# Minibinder variants against precorrin-2 dehydrogenase

The target is precorrin-2 dehydrogenase from Bacteroidales, possibly a single domain of it. Its site spans helices, strands and loops, and combines hydrophobic patches with many lysines and arginines and several acidic residues.

Target sequence: MFLPVSINITDKKIVLVGGGKTAFHKATVLHRFTDNAVVIAPEFHAGFDSLPFELKRKAYESDDLDGAFLVYVCTDNEALNAAVKTECERRRILTSVCDNPSLCDFISPAIYKDGNLSIAVSSNAQNVCQSIRVRDRIKELLTKGVIEP

Starting minibinder, 94 residues: QPRLSPAQQAAKNRALYFLGQVVDDENDPVGLRLFESLQRAYTRVISRKPGGPDFRVTLEQAEEIAEIFLEENAGVPGAEEVADDFRRFIRRQQ

The two are predicted to dock like this:
């Protein structure tokens, strides 16, 4: 069961393992909240050039997790993803595995953000389409003035 | 009227959890419509044919799903990319 919470990430080290399209999407969402994350991959989606994150162009090694508060794992290698999750679990680092909610300590909701207001919609990782549809409906109602922030 | 078992629904939810995160854009609802269309195609194929281990789609089923999806979205911008993302996700699970 995923408990909705707000996590203070100020001055916390966030590590993203992976550099493909999925990793880039996660990085884009994260960038709405912080300019500070470290991304580790042998190759990077071109869109990472527009983000302020530190890019470490290398294969993942366990020392890359040193001091991490949160870790996102978004590679196309399931064995690697599981290995990163295992090491994070040993170190008590909260981990999100992008392609497997059963390995996640936390998940990304559908997010509407307007200044300091964040509205997060999740379906306990059971129906991402529903979460997105509800978030888009809430955004529509706010835009039309049917509900007010 | 395709109906999925709880195990089939769980396998579908995992397969599409990944894609939902890639297509999610609060500023572009076309991605959501394409994703919903892909989910319908997935449900149609898997409800009528045995899946592989753990109720995951086979490569043959993934191609069937993609073909149904592309027929429904002929000429829609972004449809080919969504189908390719789905195919790649299934291939890496094999």
């Amino acid at each position: 069961m995923f408990l909705p919470v707000s996590i203070n990430i100020t001055d916390k080290k966030i590590v993203l393992v992976g550099g493909g399209k999925t990793a880039f999407h996660k990085a884009t969402v994260l960038h709405r909240f912080t300019d500070n994350a470290v991304v580790i991959a042998p190759e990077f989606h071109a869109g990472f050039d527009s983000l302020p994150f530190e890019l470490k162009r290398k294969a993942y090694e366990s020392d890359d997790l040193d001091g991490a508060f949160l870790v996102y794992v978004c590679t196309d290698n399931e064995a690697l993803n599981a290995a990163v999750k295992t090491e994070c679990e040993r170190r008590r680092i909260l981990t999100s595995v992008c392609d497997n909610p059963s390995l996640c300590d936390f998940i990304s909701p559908a997010i509407y953000k307007d200044g300091n207001l964040s509205i997060a919609v999740s379906s306990n990782a059971q129906n991402v389409c529903q979460s997105i549809r509800v978030r888009d409906r809430i955004k529509e109602l706010l835009t039309k003035g049917v509900i007010e922030p | 009227q395709p109906r999925l078992s709880p195990a089939q629904q769980a396998a579908k939810n995992r397969a599409l959890y990944f894609l939902g995160q890639v297509v999610d854009d609060e500023n572009d609802p076309v991605g959501l419509r394409l994703f919903e269309s892909l989910q319908r195609a997935y449900t149609r194929v898997i409800s009528r044919k045995p899946g592989g281990p753990d109720f995951r789609v086979t490569l043959e089923q993934a191609e069937e799903i993609a073909e149904i999806f592309l027929e429904e979205n002929a000429g829609v911008p972004g449809a080919e990319e969504v189908a390719d993302d789905f195919r790649r996700f299934i291939r890496r699970q094999q």

Every structure and outcome here is computed, and no verdict rests on a measured affinity.

In the starting model, binder helix 1 sets Y17 against target P101, I107 and V128. The following loop pairs D24 and E26 with target R135 and R32, helix 2 covers target C129 and I132, and helix 4 makes salt bridges to target K21 and D99. Each candidate is built on and compared with the reference, the best design so far. Residues belong to the binder unless marked as the target's.

1. K49S shortens a loop lysine that has no steady contact with the target. The mutation is a predicted gain for binding and enters the reference. S49 makes no steady contact either. Elsewhere, E26 settles against target Y112 and E81 against target K21, while Q21 loses a hydrogen bond to the backbone of target C98. Any benefit seems indirect, perhaps from less positive charge on a binder facing a largely basic site.

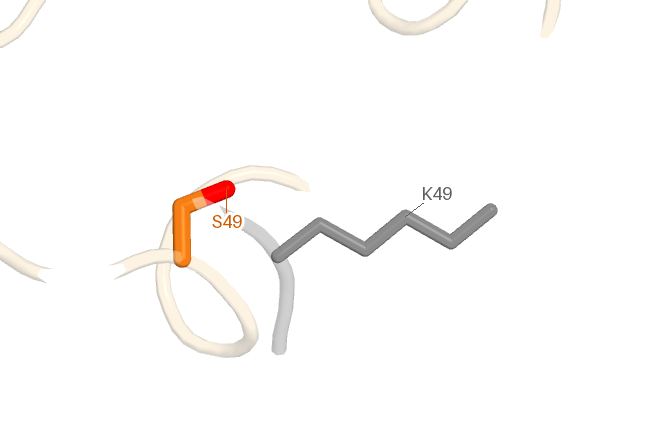
K49S, with the old side chain gray and the new one orange; target residues, blue in close-ups, are too distant to be drawn here. Dashes in these pictures mark polar contacts in a single prediction; some don't hold up in repeat predictions, and the text doesn't count them.

2. Y17I and R92Q come together. Y17 lies against target P101, I107, A125 and V128, while R92 in helix 4 touches target D76 and forms a salt bridge with target D99. With both installed, the binder is predicted to be far inferior, and the reference stays. The model cannot place this candidate reliably, so its contacts are unknown. Isoleucine may be too short to replace the aromatic ring, and glutamine lacks arginine's charge, but the two effects are not separated.

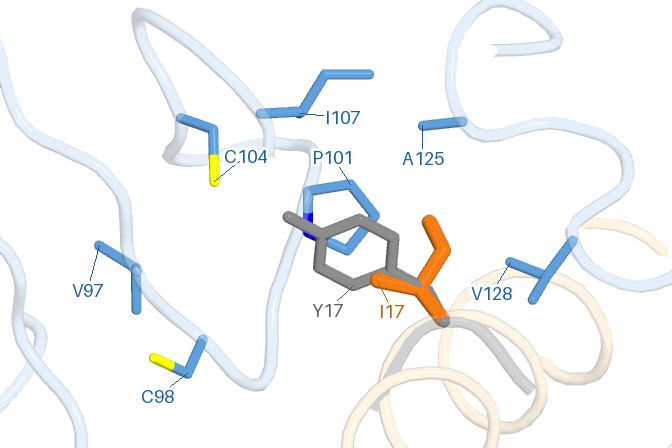
Y17I, with the variant laid onto the earlier design's pose, among target residues including P101, I107, A125 and V128.

3. L32Y enlarges a helix 2 leucine that rests on target I132 and R133. The predicted binding outlook is neutral, so leucine stays. Y32 keeps both partners and also reaches target D136, but Q21 loses its backbone hydrogen bond to target H25 and Q39 leaves target C129. These changes may offset each other.

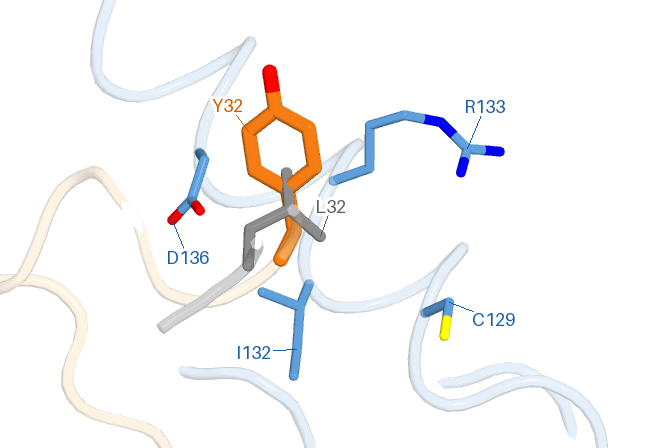
L32Y beside target C129, I132, R133 and D136.

4. E26Y is paired with Q39Y. Loop residue E26 forms a salt bridge with target R32, lies against target Y112 and R135, and makes hydrogen bonds involving backbone atoms with target Y112 and K139. Q39 in helix 2 touches target C129. The model expects binding to fall sharply, and neither mutation is kept. Neither tyrosine finds a steady partner. Loss of the glutamate's polar network is a plausible cause, though Q39Y may contribute.

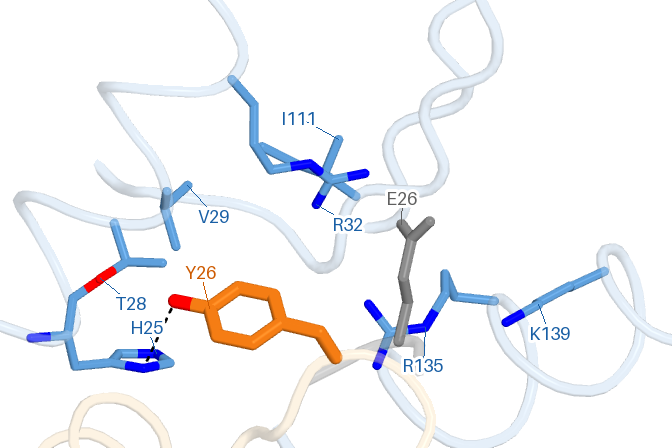
E26Y, with target residues including H25, R32, R135 and K139.

5. E81K reverses the charge of a helix 4 glutamate that lies against target K21 in a salt bridge. Relative to the reference, it is predicted to bind about the same, and it is not carried forward. K81 has no steady target contact. The lost bridge appears to be worth little, perhaps because D85 can also pair with that lysine.

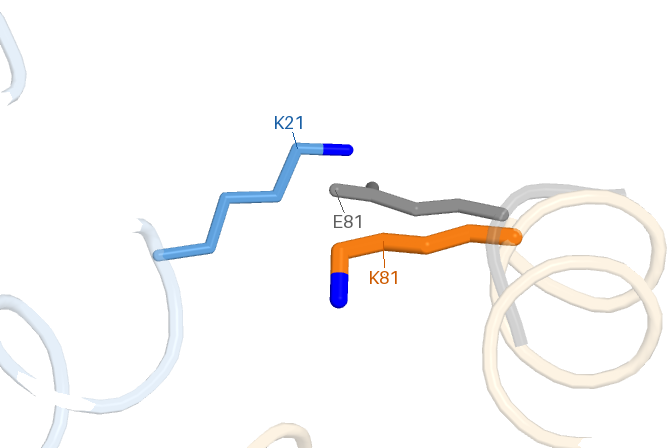
E81K and target K21.

6. V22I adds a carbon to a helix 1 valine touching target K21 and T22. The mutation is binding-neutral in the model, and valine stays. I22 contacts target K21 and H25, Q21 regains its hydrogen bond to target C98, and E26 adds a salt bridge to target K139. Isoleucine seems to trade one neighbour for another, and the extra polar contacts bring no evident advantage.

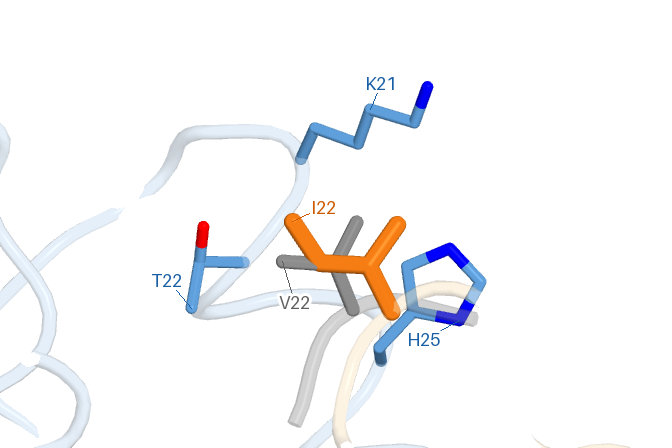
V22I beside target K21, T22 and H25.

7. E26F alone replaces the glutamate that engages target R32, Y112, R135 and K139. With it installed, the binder is expected to be inferior, so the reference is unchanged. F26 only grazes target R135 and D136. Nearby, D24 shifts from target I132 to target V29, and N27 loses its hydrogen bond to target K139. A nonpolar ring cannot pair with these basic residues, which probably unsettles the loop.

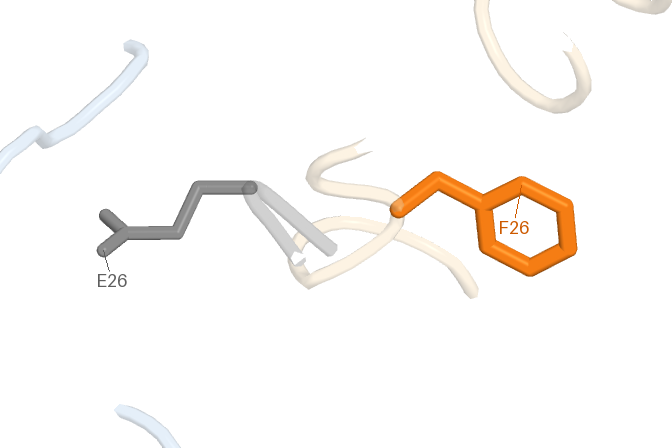
E26F, with the old binder laid onto the new pose and no target residue near enough to draw.

8. R92W replaces the arginine that touches target D76 and pairs with target D99. The modelled outlook for binding is likely neutral, and arginine is retained. W92 still rests on target D76 but gives up target D99. The salt bridge thus looks dispensable, at least with a large replacement. This hints that Y17I is the more damaging mutation in candidate 2, without proving it.

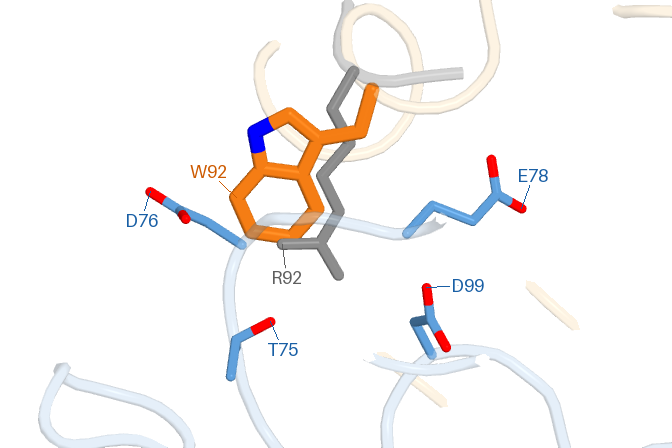
R92W near target T75, D76, E78 and D99.

9. V22T puts a hydroxyl in place of one methyl on the valine contacting target K21 and T22. The model expects binding to hold, and the reference stays. The new threonine only brushes target K21, T22 and H25, while R14 gains contact with target P101 and Q21 bonds to the backbone of target C98. A neutral side chain of valine's shape apparently suffices, even with lighter contact.

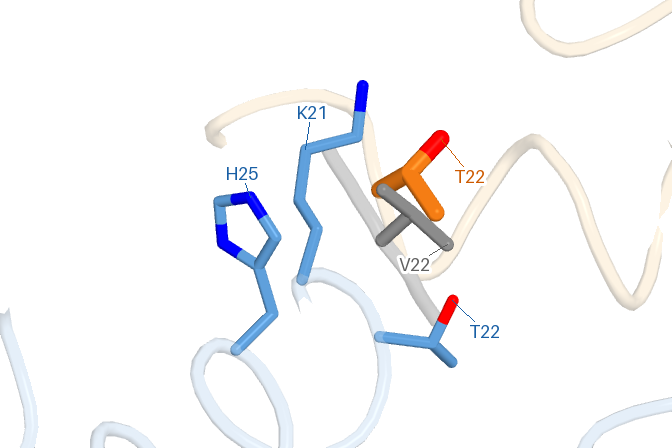
Binder mutation V22T facing target K21, T22 and H25.

10. G20A and E71A are made together. G20 in helix 1 lies just within reach of target H25 and V128, and E71 in helix 3 has no steady target contact. The candidate is predicted to bind better than the reference, and both mutations carry forward. A20 has the same faint contacts and A71 has no steady ones, so contacts do not explain the gain. Alanine may stabilize helix 1 better than glycine, but neither mutation can be credited alone.

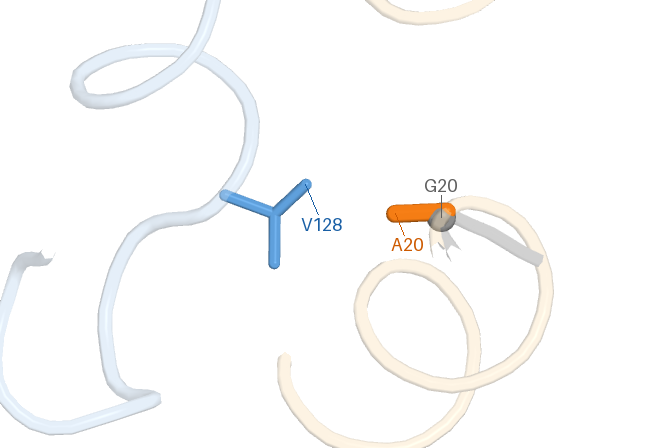
G20A next to target V128.

11. A20Q and V22F enlarge two helix 1 residues: the alanine skimming target H25 and V128, and the valine on target K21 and T22. The pair is a predicted loss for binding and is dropped. Q20 presses against target V128, and F22 covers target K21, T22 and H25. However, Y17 leaves target A125 and D24 loses its backbone hydrogen bond to target H25. Bulk at either position may disturb how the helix sits.

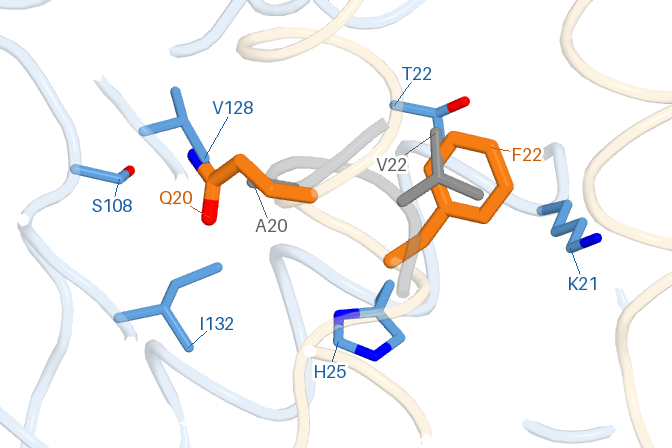
V22F and A20Q, with target residues including K21, T22, H25 and V128.

12. F35L trims a helix 2 phenylalanine resting on target I132. The computed binding outlook is positive, and this candidate becomes the reference. L35 makes only glancing contact with target C129 and I132. In helix 1, F18 now meets target T22, A20 meets target V128 and V22 meets target H25, although Y17 leaves target V128 and backbone hydrogen bonds to target H25 disappear. The smaller side chain may let helix 1 settle more favorably.

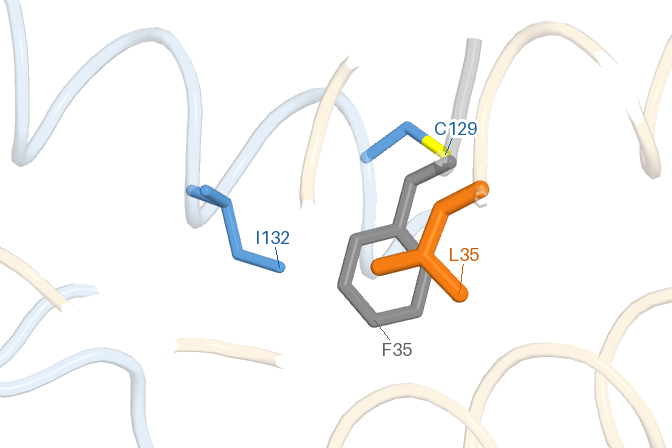
F35L beside target C129 and I132.

13. V23A shrinks a helix 1 valine with no steady target partner. The model expects binding to stay level, so valine remains. A23 likewise has no partner, and E26 exchanges its packing against target Y112 for a salt bridge with target K139. Position 23 seems to contribute little directly.

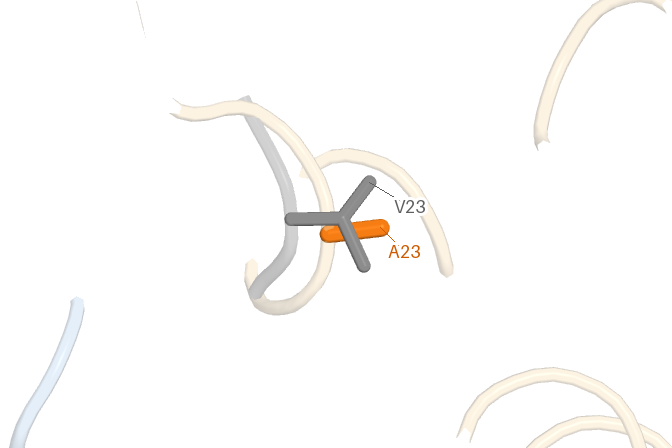
V23A, with no target residue close enough to be drawn.

14. V22D places a charge where valine now touches target T22 and H25. Relative to the reference, it is predicted to bind worse, and it is set aside. D22 forms a salt bridge with target K21 and a hydrogen bond with target H25. Meanwhile, D24 loses both target I132 and its salt bridge to target R135, and E26 no longer lies against target Y112. The new polar contacts seem to cost more in the loop than they return.

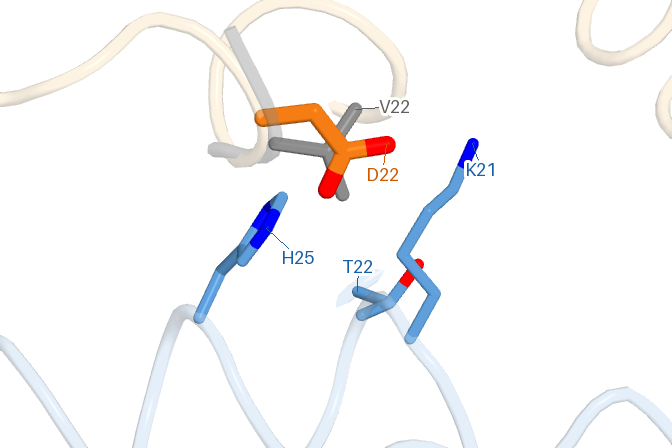
V22D near target K21, T22 and H25.

15. E81Q neutralizes the glutamate paired with target K21. The mutation is computed to be binding-neutral and is not adopted. Q81 scarcely reaches the lysine, and V22 loses contact with target H25. As with E81K, the result suggests that this salt bridge is optional.

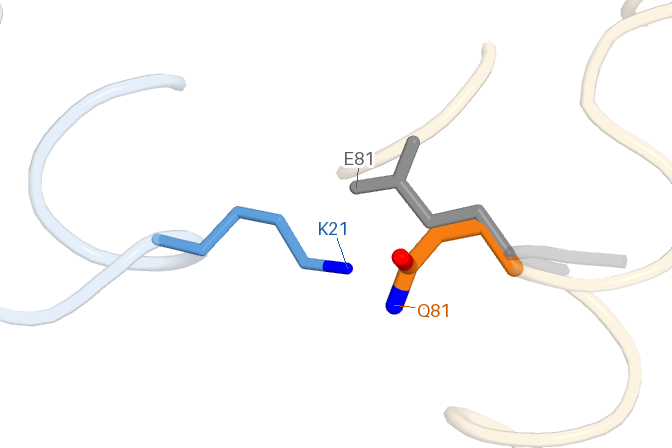
E81Q and target K21.

16. V22I returns on the current reference, where valine touches target T22 and H25. With it installed, the binder is predicted to be equivalent, and valine stays. I22 again contacts target K21 and H25, apparently an even exchange in this background too.

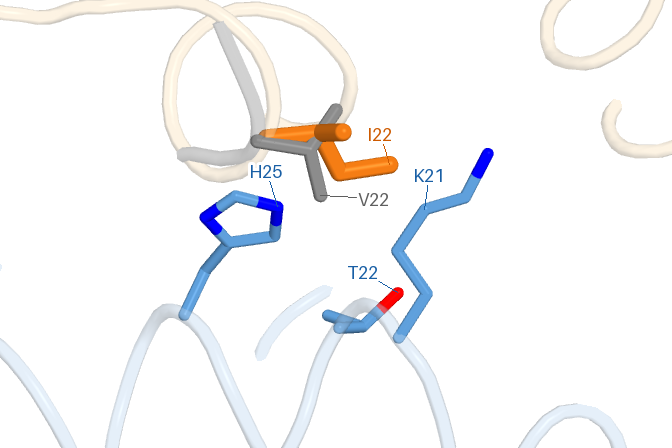
V22I on the current reference, with target K21, T22 and H25.

The best design overall is candidate 12, which carries K49S, G20A, F35L and E71A. It is predicted to bind far better than the start, and its interface is modelled with confidence.

Final sequence: QPRLSPAQQAAKNRALYFLAQVVDDENDPVGLRLLESLQRAYTRVISRSPGGPDFRVTLEQAEEIAEIFLAENAGVPGAEEVADDFRRFIRRQQ

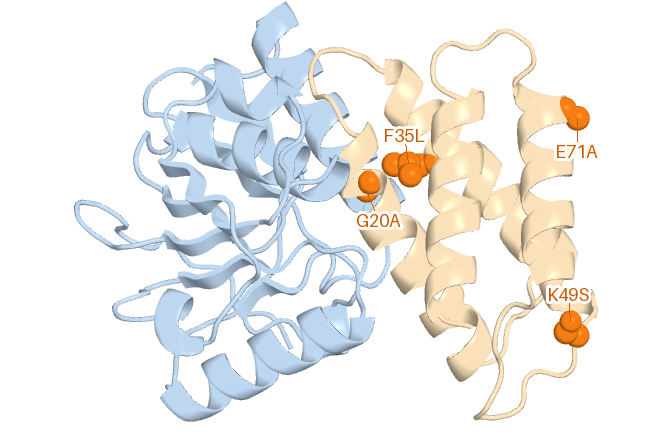
The whole final complex, with the target pale blue, the binder pale orange and side chains that differ from the start as orange spheres.

Against this target, the predictions favor an acidic loop facing the basic patch, with E26 at target R32 and D24 at target R135. Both candidates with an aromatic residue at position 26 fare worse. The predictions also support keeping Y17 against target P101 and I107, though that evidence comes from a double mutation. N13, R14, F18, Q21 and E36 supply further modelled contacts but are untested.

Around this core, the predictions favor modest side chains: leucine over phenylalanine at position 35, alanine at 20 (introduced only alongside E71A), and valine, isoleucine or threonine at 22. They disfavor aspartate at 22 and enlarging 20 and 22 together. Away from the interface, serine is preferred to lysine at 49. Position 32 accepts leucine or tyrosine, and the salt bridges at 81 and 92 each appear replaceable. Above all, the predictions favor keeping the acidic loop and helix 1 seated over adding contacts at their expense.